Antibody Fv design against a Bacillales phage tail protein

Phage tail protein (target): MKDGLLGKDLIVTYVRDGAAPFKLETEKFNYKRIEEEQKKHPIGEPSEHVRVILKGWELDVEGEVVDPFIDDLMHEMEENHRKNRPMPTIEVRVDEVYDNGEVRKWVFRSDGGVRISGFEKTGDGGDKAIKYKFKIHAQKREKVA

Starting antibody Fv: VH: QVQLVQSGAEVKKPGSSVKVSCKASGGSVRNYTISWVRQAPGQGLEWMGWISLILEFTNYAQKFQGRVIITADESSNTAYMELNSLKSEDTAVYYCAKAELIRRGGLTRPGGEPLDIWGQGTMVTVSS VL: DIVLTQTPLSLPVSLGDQASISCRSSQSVVGGFGASSVHWYLQKPGQSPKLLIYKVSNRYSGVPDRFSGSGSGTDFTLKISRVEAEDLGVYFCSQTDRRAQITFGAGTKLELK

Structure prediction before any mutation:
Amino acid sequence: MKDGLLGKDLIVTYVRDGAAPFKLETEKFNYKRIEEEQKKHPIGEPSEHVRVILKGWELDVEGEVVDPFIDDLMHEMEENHRKNRPMPTIEVRVDEVYDNGEVRKWVFRSDGGVRISGFEKTGDGGDKAIKYKFKIHAQKREKVA
Amino acid sequence: QVQLVQSGAEVKKPGSSVKVSCKASGGSVRNYTISWVRQAPGQGLEWMGWISLILEFTNYAQKFQGRVIITADESSNTAYMELNSLKSEDTAVYYCAKAELIRRGGLTRPGGEPLDIWGQGTMVTVSS
Amino acid sequence: DIVLTQTPLSLPVSLGDQASISCRSSQSVVGGFGASSVHWYLQKPGQSPKLLIYKVSNRYSGVPDRFSGSGSGTDFTLKISRVEAEDLGVYFCSQTDRRAQITFGAGTKLELK
Repeated sequence: MKDGLLGKDLIVTYVRDGAAPFKLETEKFNYKRIEEEQKKHPIGEPSEHVRVILKGWELDVEGEVVDPFIDDLMHEMEENHRKNRPMPTIEVRVDEVYDNGEVRKWVFRSDGGVRISGFEKTGDGGDKAIKYKFKIHAQKREKVA
Repeated sequence: QVQLVQSGAEVKKPGSSVKVSCKASGGSVRNYTISWVRQAPGQGLEWMGWISLILEFTNYAQKFQGRVIITADESSNTAYMELNSLKSEDTAVYYCAKAELIRRGGLTRPGGEPLDIWGQGTMVTVSS
Repeated sequence: DIVLTQTPLSLPVSLGDQASISCRSSQSVVGGFGASSVHWYLQKPGQSPKLLIYKVSNRYSGVPDRFSGSGSGTDFTLKISRVEAEDLGVYFCSQTDRRAQITFGAGTKLELK
């Protein structure tokens, strides 16, 4: 039996300035560090040197359409963009709950709020639930006590 | 059936603070938003704020921002409202009231649900 | 930000009359989370407010069917088809905005002529 962090042990809360917060628990939620590798081969060196530059974080979210809230959120973003209005600032809180009871809490942030892209809705027809996915771009991940 | 029972009446001097409690039974305070609403004598209702333990969020009316602190303790099943720097115009009956959260398919959010259960009210009198 | 204007502020009636109370919002009350979040409460003398109608038109449990709610956009109405003595008190409308903040109207006192 595996000890450690499981997918269902990620509790994700979206905190918005100017609007009510929400939690969204999905079967698929992941995040990764975005890096740029700069490789150099200095003259006289037998091997290349690698520098890693931290560029930010990407979070991928996939879920089922069970409430129009997510669509309404994306529509609001589209309207604000089209009308050149400021977007609500969003922070993403991620609680990681381990089997041993230890909890790690993170906040993903950007100046002016995280950015959301790649909104998709997909249906397979018939009685199958409509799925959605989107990507979140954050400048930094901060540890919260 | 959910019930909200509040602490007793208080008489306070200007400049002091008051902390009113609101204990839930028949349901867990964690599952609701708990609002605080006040009513000055002969006046209407004035919403002060709410707390949600699930959302880990406290929402305050602008008028009270900086003077009110709303908290809740799941283990005692009790919400609290503390109002600081009291003035005579803060003399009022203070109510707690609950609303349901939308909880659907992994989504948890406020849904504009009504204040369906109210506490009995706590009279706070501020006088010199 | 959002203002709810109730009219009339005082509504004298005879028992058996129909009563109508208006609540007008300064802005649309659609909170971005679905249906309108306009609610009605009755506060009888010496009592806490009690929920009467929620989300414009839905009667809360135990509320008699002589109470009805309607409206859309910025205009909402509470009607009592035949006023009874137990209906006397102050009626408040409320709304919840997109920030999940609540505003109440000033109240309408339903009282005997």

Binder residues carry H: for the heavy chain or L: for the light, and target residues have no prefix. Numbering is sequential along each chain. The site takes in a loop and strand from Asp17 to Glu25, a patch at Val66, Asp67 and Phe69, helical Glu76, and the strand residues Arg93, Asp95 and Lys105. At the start, CDR-H3 forms backbone hydrogen bonds with Lys23 and Glu25 and rests against Phe22 and Phe69, CDR-H2 covers Pro21, and CDR-L3 meets the loop around Ala19.

All structures and mutation effects here are computed rather than measured. Each step mutates the incumbent, the best design so far, and is compared with it.

Step 1 changes H:arginine 109 to tyrosine and L:threonine 96 to isoleucine, and we'd expect binding on par with the incumbent's. The tyrosine lies against Phe22 and Phe69 as the arginine did, and replaces the Asp67 salt bridge with a hydrogen bond. A long side chain with a polar tip seems to serve either way here. L:96 has no steady target contact in either form. Neither mutation is kept.

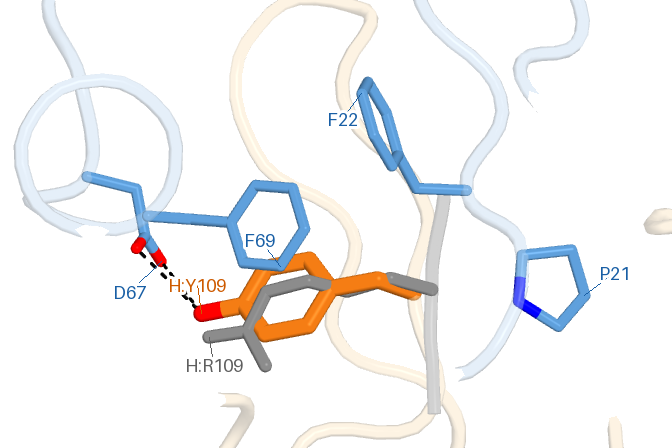
H:arginine 109 to tyrosine beside Phe22, Asp67 and Phe69, with the old side chain gray, the new one orange and the target blue. Throughout, dashed lines are the polar contacts of just the one model drawn; only those that persist from model to model count as bonds in the text.

Step 2 introduces H:glycine 106 to arginine and L:arginine 98 to tryptophan, and the predicted verdict is impairment. H:Arg106 retains the backbone bond to Glu25 and adds packing on Glu25 and Thr26. L:Trp98 leans on Ala19 but gives up the Glu76 salt bridge and backbone bonds to Gly18 and Ala20. Either mutation could be responsible, and both are dropped.

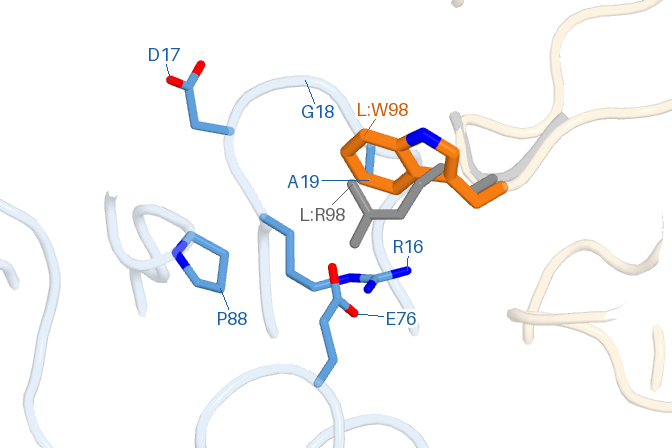
L:arginine 98 to tryptophan near Gly18, Ala19 and Glu76.

Step 3 takes H:glutamate 56 to lysine and L:arginine 99 to tyrosine, and the modelled hold is far looser. The variant has no reliable placement on the target, so its contacts are unknown. In the incumbent, H:Glu56 pairs with Lys105, though close to Asp95, and L:Arg99 lies on Gly18 and Ala19. Reversing the charge beside Lys105 plausibly turns attraction into repulsion. The incumbent stays.

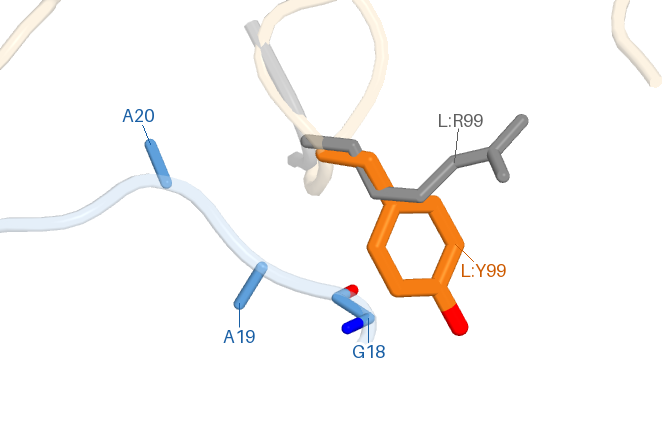
L:arginine 99 to tyrosine by Gly18, Ala19 and Ala20, with the variant laid onto the earlier design's pose.

Step 4, L:phenylalanine 33 to tyrosine with L:serine 36 to threonine, is in a word neutral, as predicted binding goes. Neither original residue holds a steady target contact. The tyrosine only grazes Ala20 and the threonine stays clear, consistent with small changes at the rim. Neither is adopted.

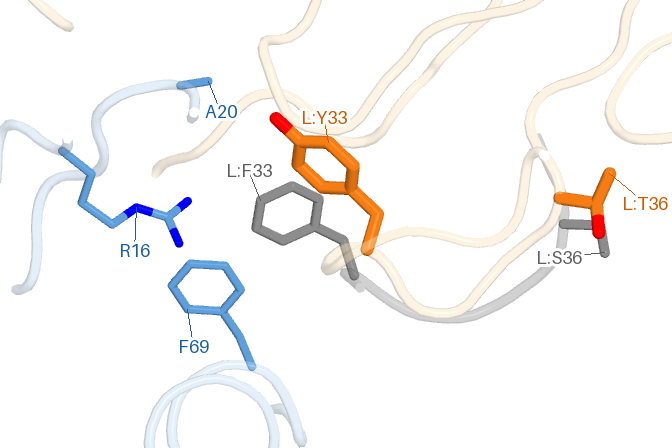
L:phenylalanine 33 to tyrosine and L:serine 36 to threonine, with Arg16, Ala20 and Phe69.

Step 5, H:threonine 33 to valine with H:glutamate 113 to isoleucine, is classed as affinity-neutral in the prediction. Both positions lack steady target contact before and after, so the added hydrophobic surface has no evident partner. L:Arg98 loses its bond to the Gly18 backbone without apparent cost. The incumbent is unchanged.

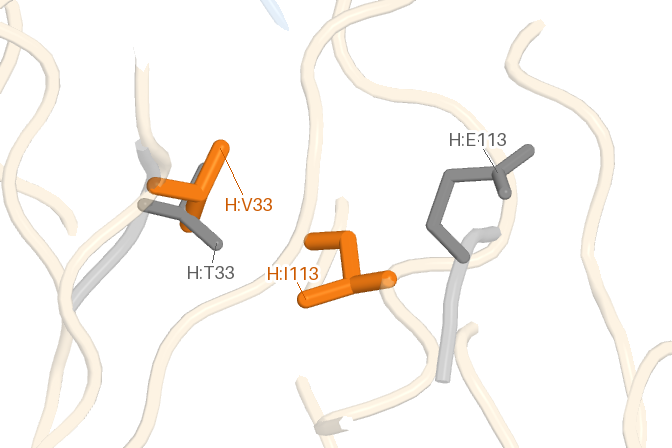
H:threonine 33 to valine and H:glutamate 113 to isoleucine, with no target residue close enough to draw.

With H:leucine 55 to valine and H:glycine 105 to aspartate in step 6, computed binding comes out far weaker. The shorter valine still meets Pro21 but no longer reaches Phe22. H:Gly105 brushed Glu25 and Val66, while the aspartate brushes only Val66 and brings negative charge into an acidic neighbourhood. Lost packing, repulsion or reduced loop freedom could each contribute. Both are discarded.

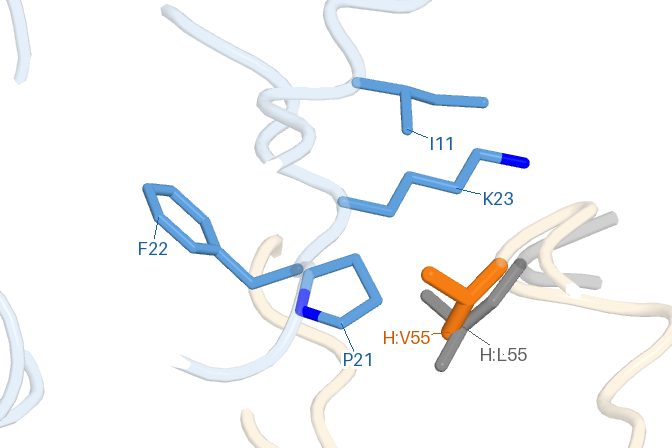
H:leucine 55 to valine beside Pro21, Phe22 and Lys23.

For step 7, H:glycine 105 to arginine and L:arginine 98 to glycine, we'd expect much weaker binding. H:Arg105 gains a salt bridge with Glu64, but L:Gly98 keeps none of the arginine's contacts, and H:Leu107 comes off Phe22. Both charges have now fared badly at H:105, which hints that the loop needs glycine's flexibility, although each came with another mutation. The incumbent stands.

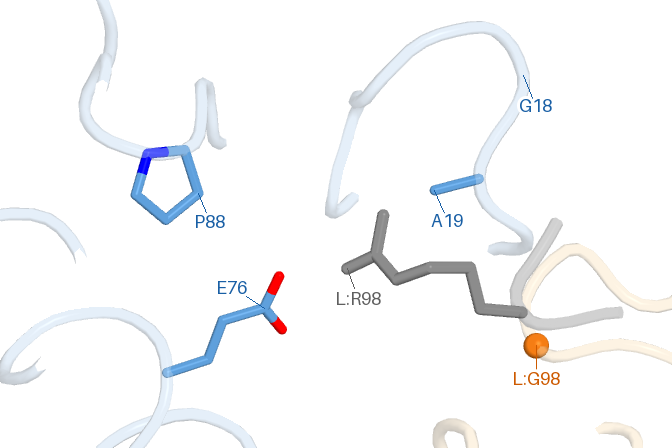
L:arginine 98 to glycine near Gly18, Ala19 and Glu76.

Step 8 brings in H:isoleucine 54 to glutamate and L:isoleucine 102 to threonine, and the predicted verdict is improvement. The backbone of H:54 already bonds to Lys23, and the glutamate adds a salt bridge to that same lysine. This is the likelier source of the gain, since L:102 makes no steady contact either way, but the two are not tested apart. H:Arg109 loses its Asp67 salt bridge. Both mutations enter the new incumbent.

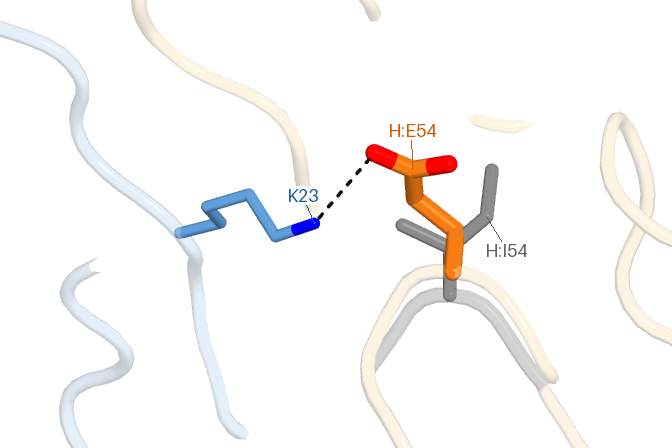
H:isoleucine 54 to glutamate next to Lys23.

Step 9 changes H:glutamate 56 to aspartate and H:arginine 109 to tyrosine, and the modelled hold is looser. The aspartate preserves the Lys105 salt bridge, but the tyrosine now meets Phe22 without Phe69. H:Trp50 and H:Phe57 gain packing around Pro21 and Ala19, while H:Leu107 leaves Leu24 and Asp67, and H:Pro110 leaves Ala20. As this tyrosine was tolerated in step 1, the cost may depend on the combination and the shifted fit. Neither is retained.

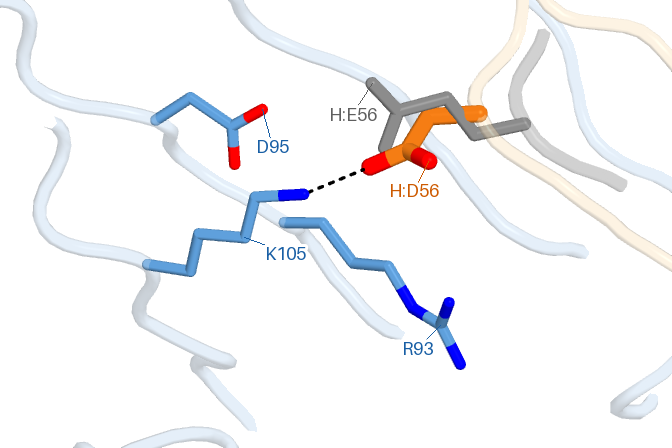
H:glutamate 56 to aspartate among Arg93, Asp95 and Lys105.

Step 10, H:arginine 30 to lysine with H:glycine 106 to serine, is in a word worse for predicted binding. H:Lys30 avoids the arginine's close approach to the like-charged Lys23. H:Ser106 keeps the backbone bond to Glu25 and adds another hydrogen bond and packing there. These contacts look favourable and do not explain the result, though H:106 may need a backbone shape that glycine adopts most easily. Both are set aside.

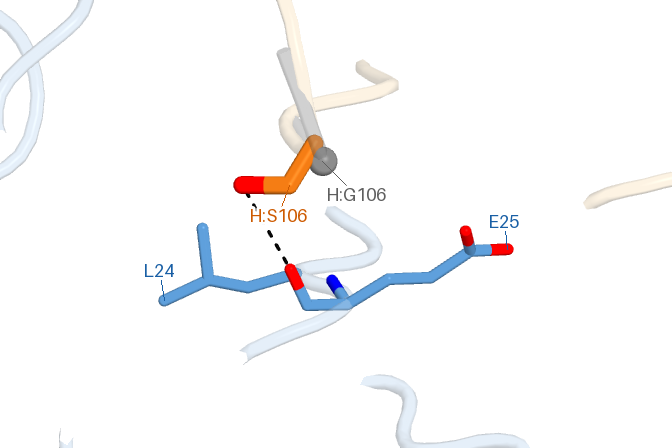
H:glycine 106 to serine beside Leu24 and Glu25.

Step 11, H:leucine 55 to isoleucine with H:arginine 104 to glycine, is classed as affinity-reducing in the prediction. The isoleucine retains Pro21 and Phe22 but loses the leucine's packing on Lys23 and backbone bond to Arg93. The glycine merely skims Val66, where the arginine bonded to its backbone, packed on Asp67 and formed a salt bridge with it. Both positions lose contacts, so either may matter. The incumbent remains.

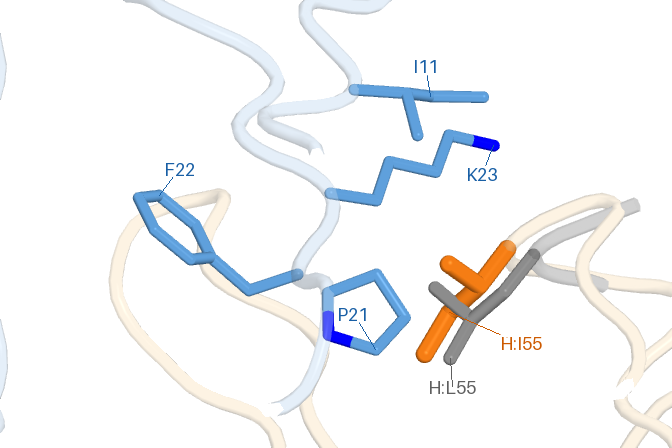
H:leucine 55 to isoleucine against Pro21, Phe22 and Lys23.

With H:proline 110 to tyrosine and L:phenylalanine 33 to tyrosine in step 12, computed binding comes out stronger. H:Tyr110 gives up the proline's contact with Ala20 and makes no steady one of its own, and L:Tyr33 only grazes Ala20. Elsewhere, H:Trp50 settles on Ala20 and H:Phe57 on Ala19 and Ala20, while H:Leu55 leaves Phe22 and Lys23, and H:Arg109 leaves Phe22. The benefit seems indirect, perhaps from a reshaped CDR-H3, as L:Tyr33 showed no gain in step 4. Both mutations are carried forward.

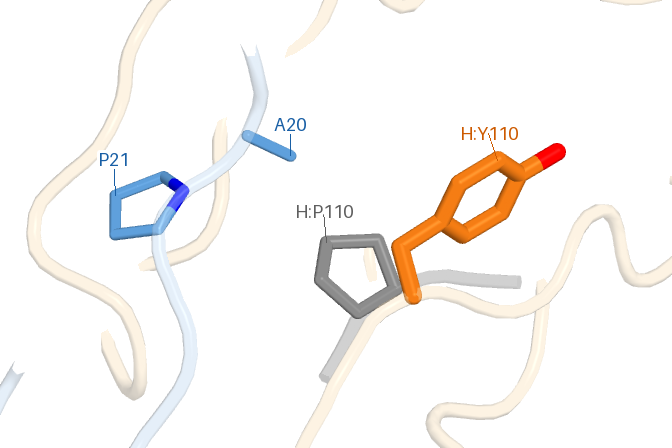
H:proline 110 to tyrosine near Ala20 and Pro21.

For step 13, H:glutamate 54 to tyrosine and H:leucine 107 to valine, we'd expect weaker binding. The tyrosine keeps the backbone bond to Lys23 but swaps the salt bridge for packing. The valine still touches Leu24 and Asp67 yet falls short of Phe22 and Phe69. Charge pairing and hydrophobic reach are lost together, so their shares are unclear. Neither is kept.

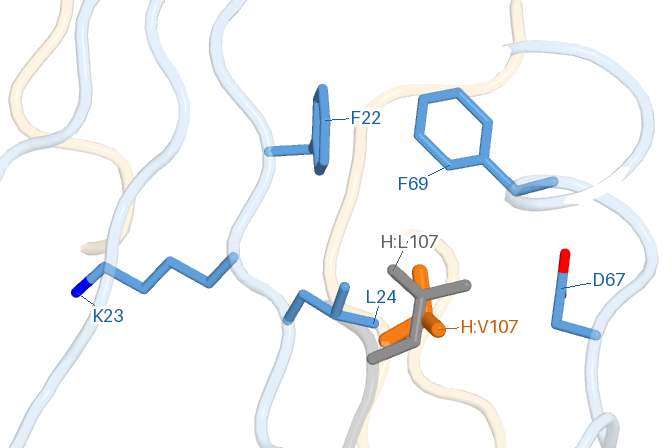
H:leucine 107 to valine among Phe22, Leu24, Asp67 and Phe69.

Step 14 introduces H:glutamate 56 to aspartate and L:arginine 98 to tyrosine, and the predicted verdict is no change. H:Glu56 now pairs with Arg93, which the shorter aspartate hardly reaches, though it also escapes the nearby Asp95. L:Tyr98 loses the Glu76 salt bridge and lightly touches Gly18 and Ala19. Neither bridge appears essential in this design, which cautions against blaming steps 2 and 7 on the lost Glu76 pairing alone. The incumbent is retained.

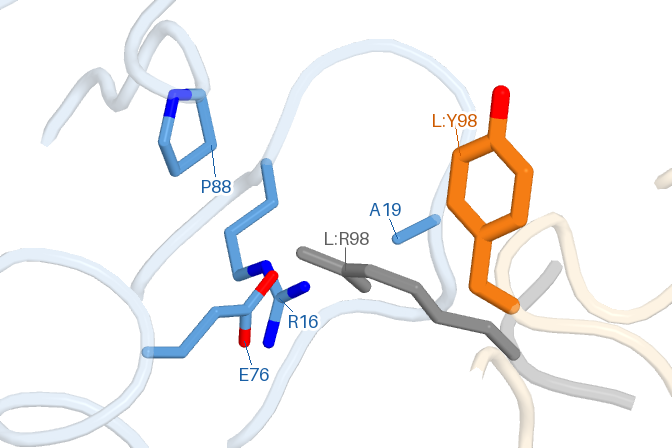
L:arginine 98 to tyrosine near Arg16, Ala19 and Glu76.

Step 15 changes H:arginine 104 to tyrosine and H:arginine 109 to serine, and the modelled hold is far looser. In the incumbent, both arginines form salt bridges with Asp67. H:Tyr104 only packs on that aspartate, losing Val66, and H:Ser109 trades Phe69 for Phe22. CDR-H2 contacts shift too, with H:Glu54 losing its Lys23 salt bridge. Removing both positive charges from beside Asp67 is a likely cause. Both mutations are dropped.

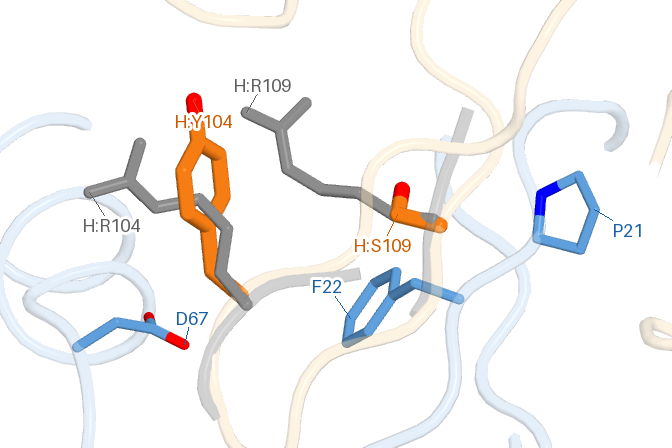
H:arginine 104 to tyrosine and H:arginine 109 to serine with Pro21, Phe22 and Asp67, the old binder laid onto the new pose.

Step 16, H:glycine 106 to methionine with L:tyrosine 33 to methionine, sums up as much worse for predicted binding. H:Met106 keeps its backbone bond to Glu25 and packs against it. L:Met33 exchanges a faint touch on Ala20 for packing on Phe69, Asp72 and Leu73, and H:Tyr110 reaches Ala20. The added contacts do not account for the drop, but arginine, serine and methionine at H:106 have all accompanied declines, suggesting a need for glycine. The incumbent stays.

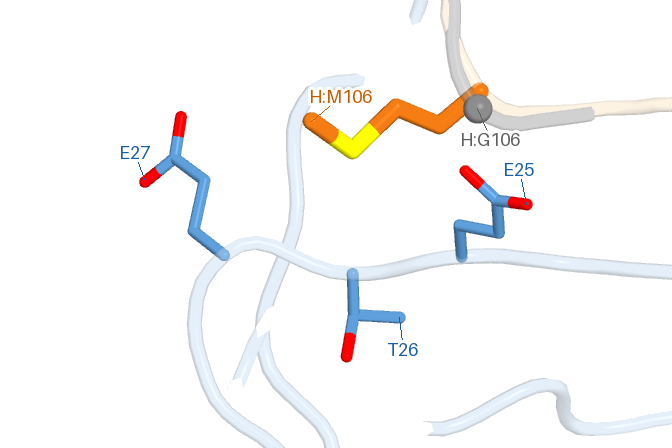
H:glycine 106 to methionine beside Glu25, Thr26 and Glu27.

Step 17, H:arginine 104 to lysine with L:arginine 99 to tyrosine, is classed as affinity-neutral in the prediction. The lysine loses the salt bridge and the bond to the Val66 backbone but still packs on Val66 and Asp67, so length and positive charge may suffice. L:Tyr99 rests on Gly18 as the arginine did. Its tolerance here points to H:Lys56 as the likelier problem in step 3. Neither mutation is adopted.

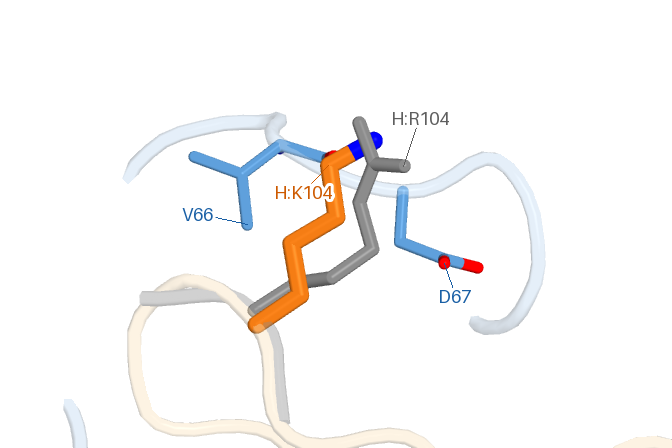
H:arginine 104 to lysine at Val66 and Asp67.

The best design overall is the one from step 12: VH: QVQLVQSGAEVKKPGSSVKVSCKASGGSVRNYTISWVRQAPGQGLEWMGWISLELEFTNYAQKFQGRVIITADESSNTAYMELNSLKSEDTAVYYCAKAELIRRGGLTRYGGEPLDIWGQGTMVTVSS VL: DIVLTQTPLSLPVSLGDQASISCRSSQSVVGGYGASSVHWYLQKPGQSPKLLIYKVSNRYSGVPDRFSGSGSGTDFTLKISRVEAEDLGVYFCSQTDRRAQTTFGAGTKLELK

It carries H:isoleucine 54 to glutamate, H:proline 110 to tyrosine, L:phenylalanine 33 to tyrosine and L:isoleucine 102 to threonine. It is predicted to bind far better than the starting Fv, with moderate confidence in the modelled interface.

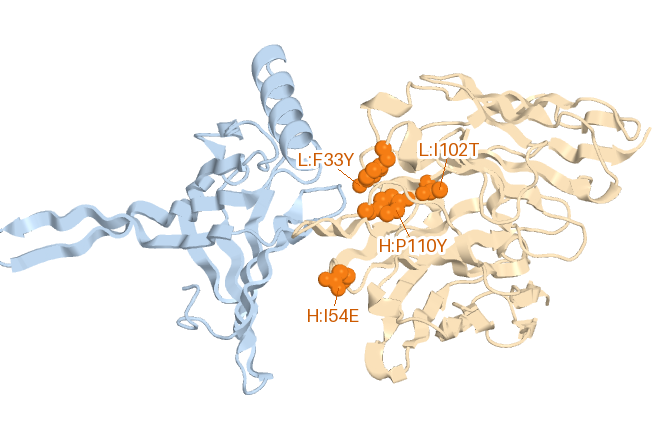
The final complex, with the target pale blue, the binder pale orange and the side chains that differ from the start as orange spheres.

The predictions favour an interface built on CDR-H3 and CDR-H2, although paired mutations make each preference an inference. H:Gly106 and H:Thr108 bond backbone to backbone with Glu25 and Lys23, while H:107 needs leucine's reach to span Phe22, Leu24 and Phe69. Asp67 suits long, positive side chains at H:104 and H:109, and Lys23 suits glutamate at H:54. The small residues from Ala19 to Pro21 offer a surface for H:Trp50, H:Leu55 and H:Phe57, an arrangement that tyrosine at H:110 may help indirectly. L:98 and L:99 each tolerate tyrosine in the improved design.

The changes to avoid, by the same predictions, are replacing the glycines at H:105 and H:106, putting beta-branched residues in place of the leucines at H:55 and H:107, placing a positive charge at H:56, and removing both positive charges beside Asp67.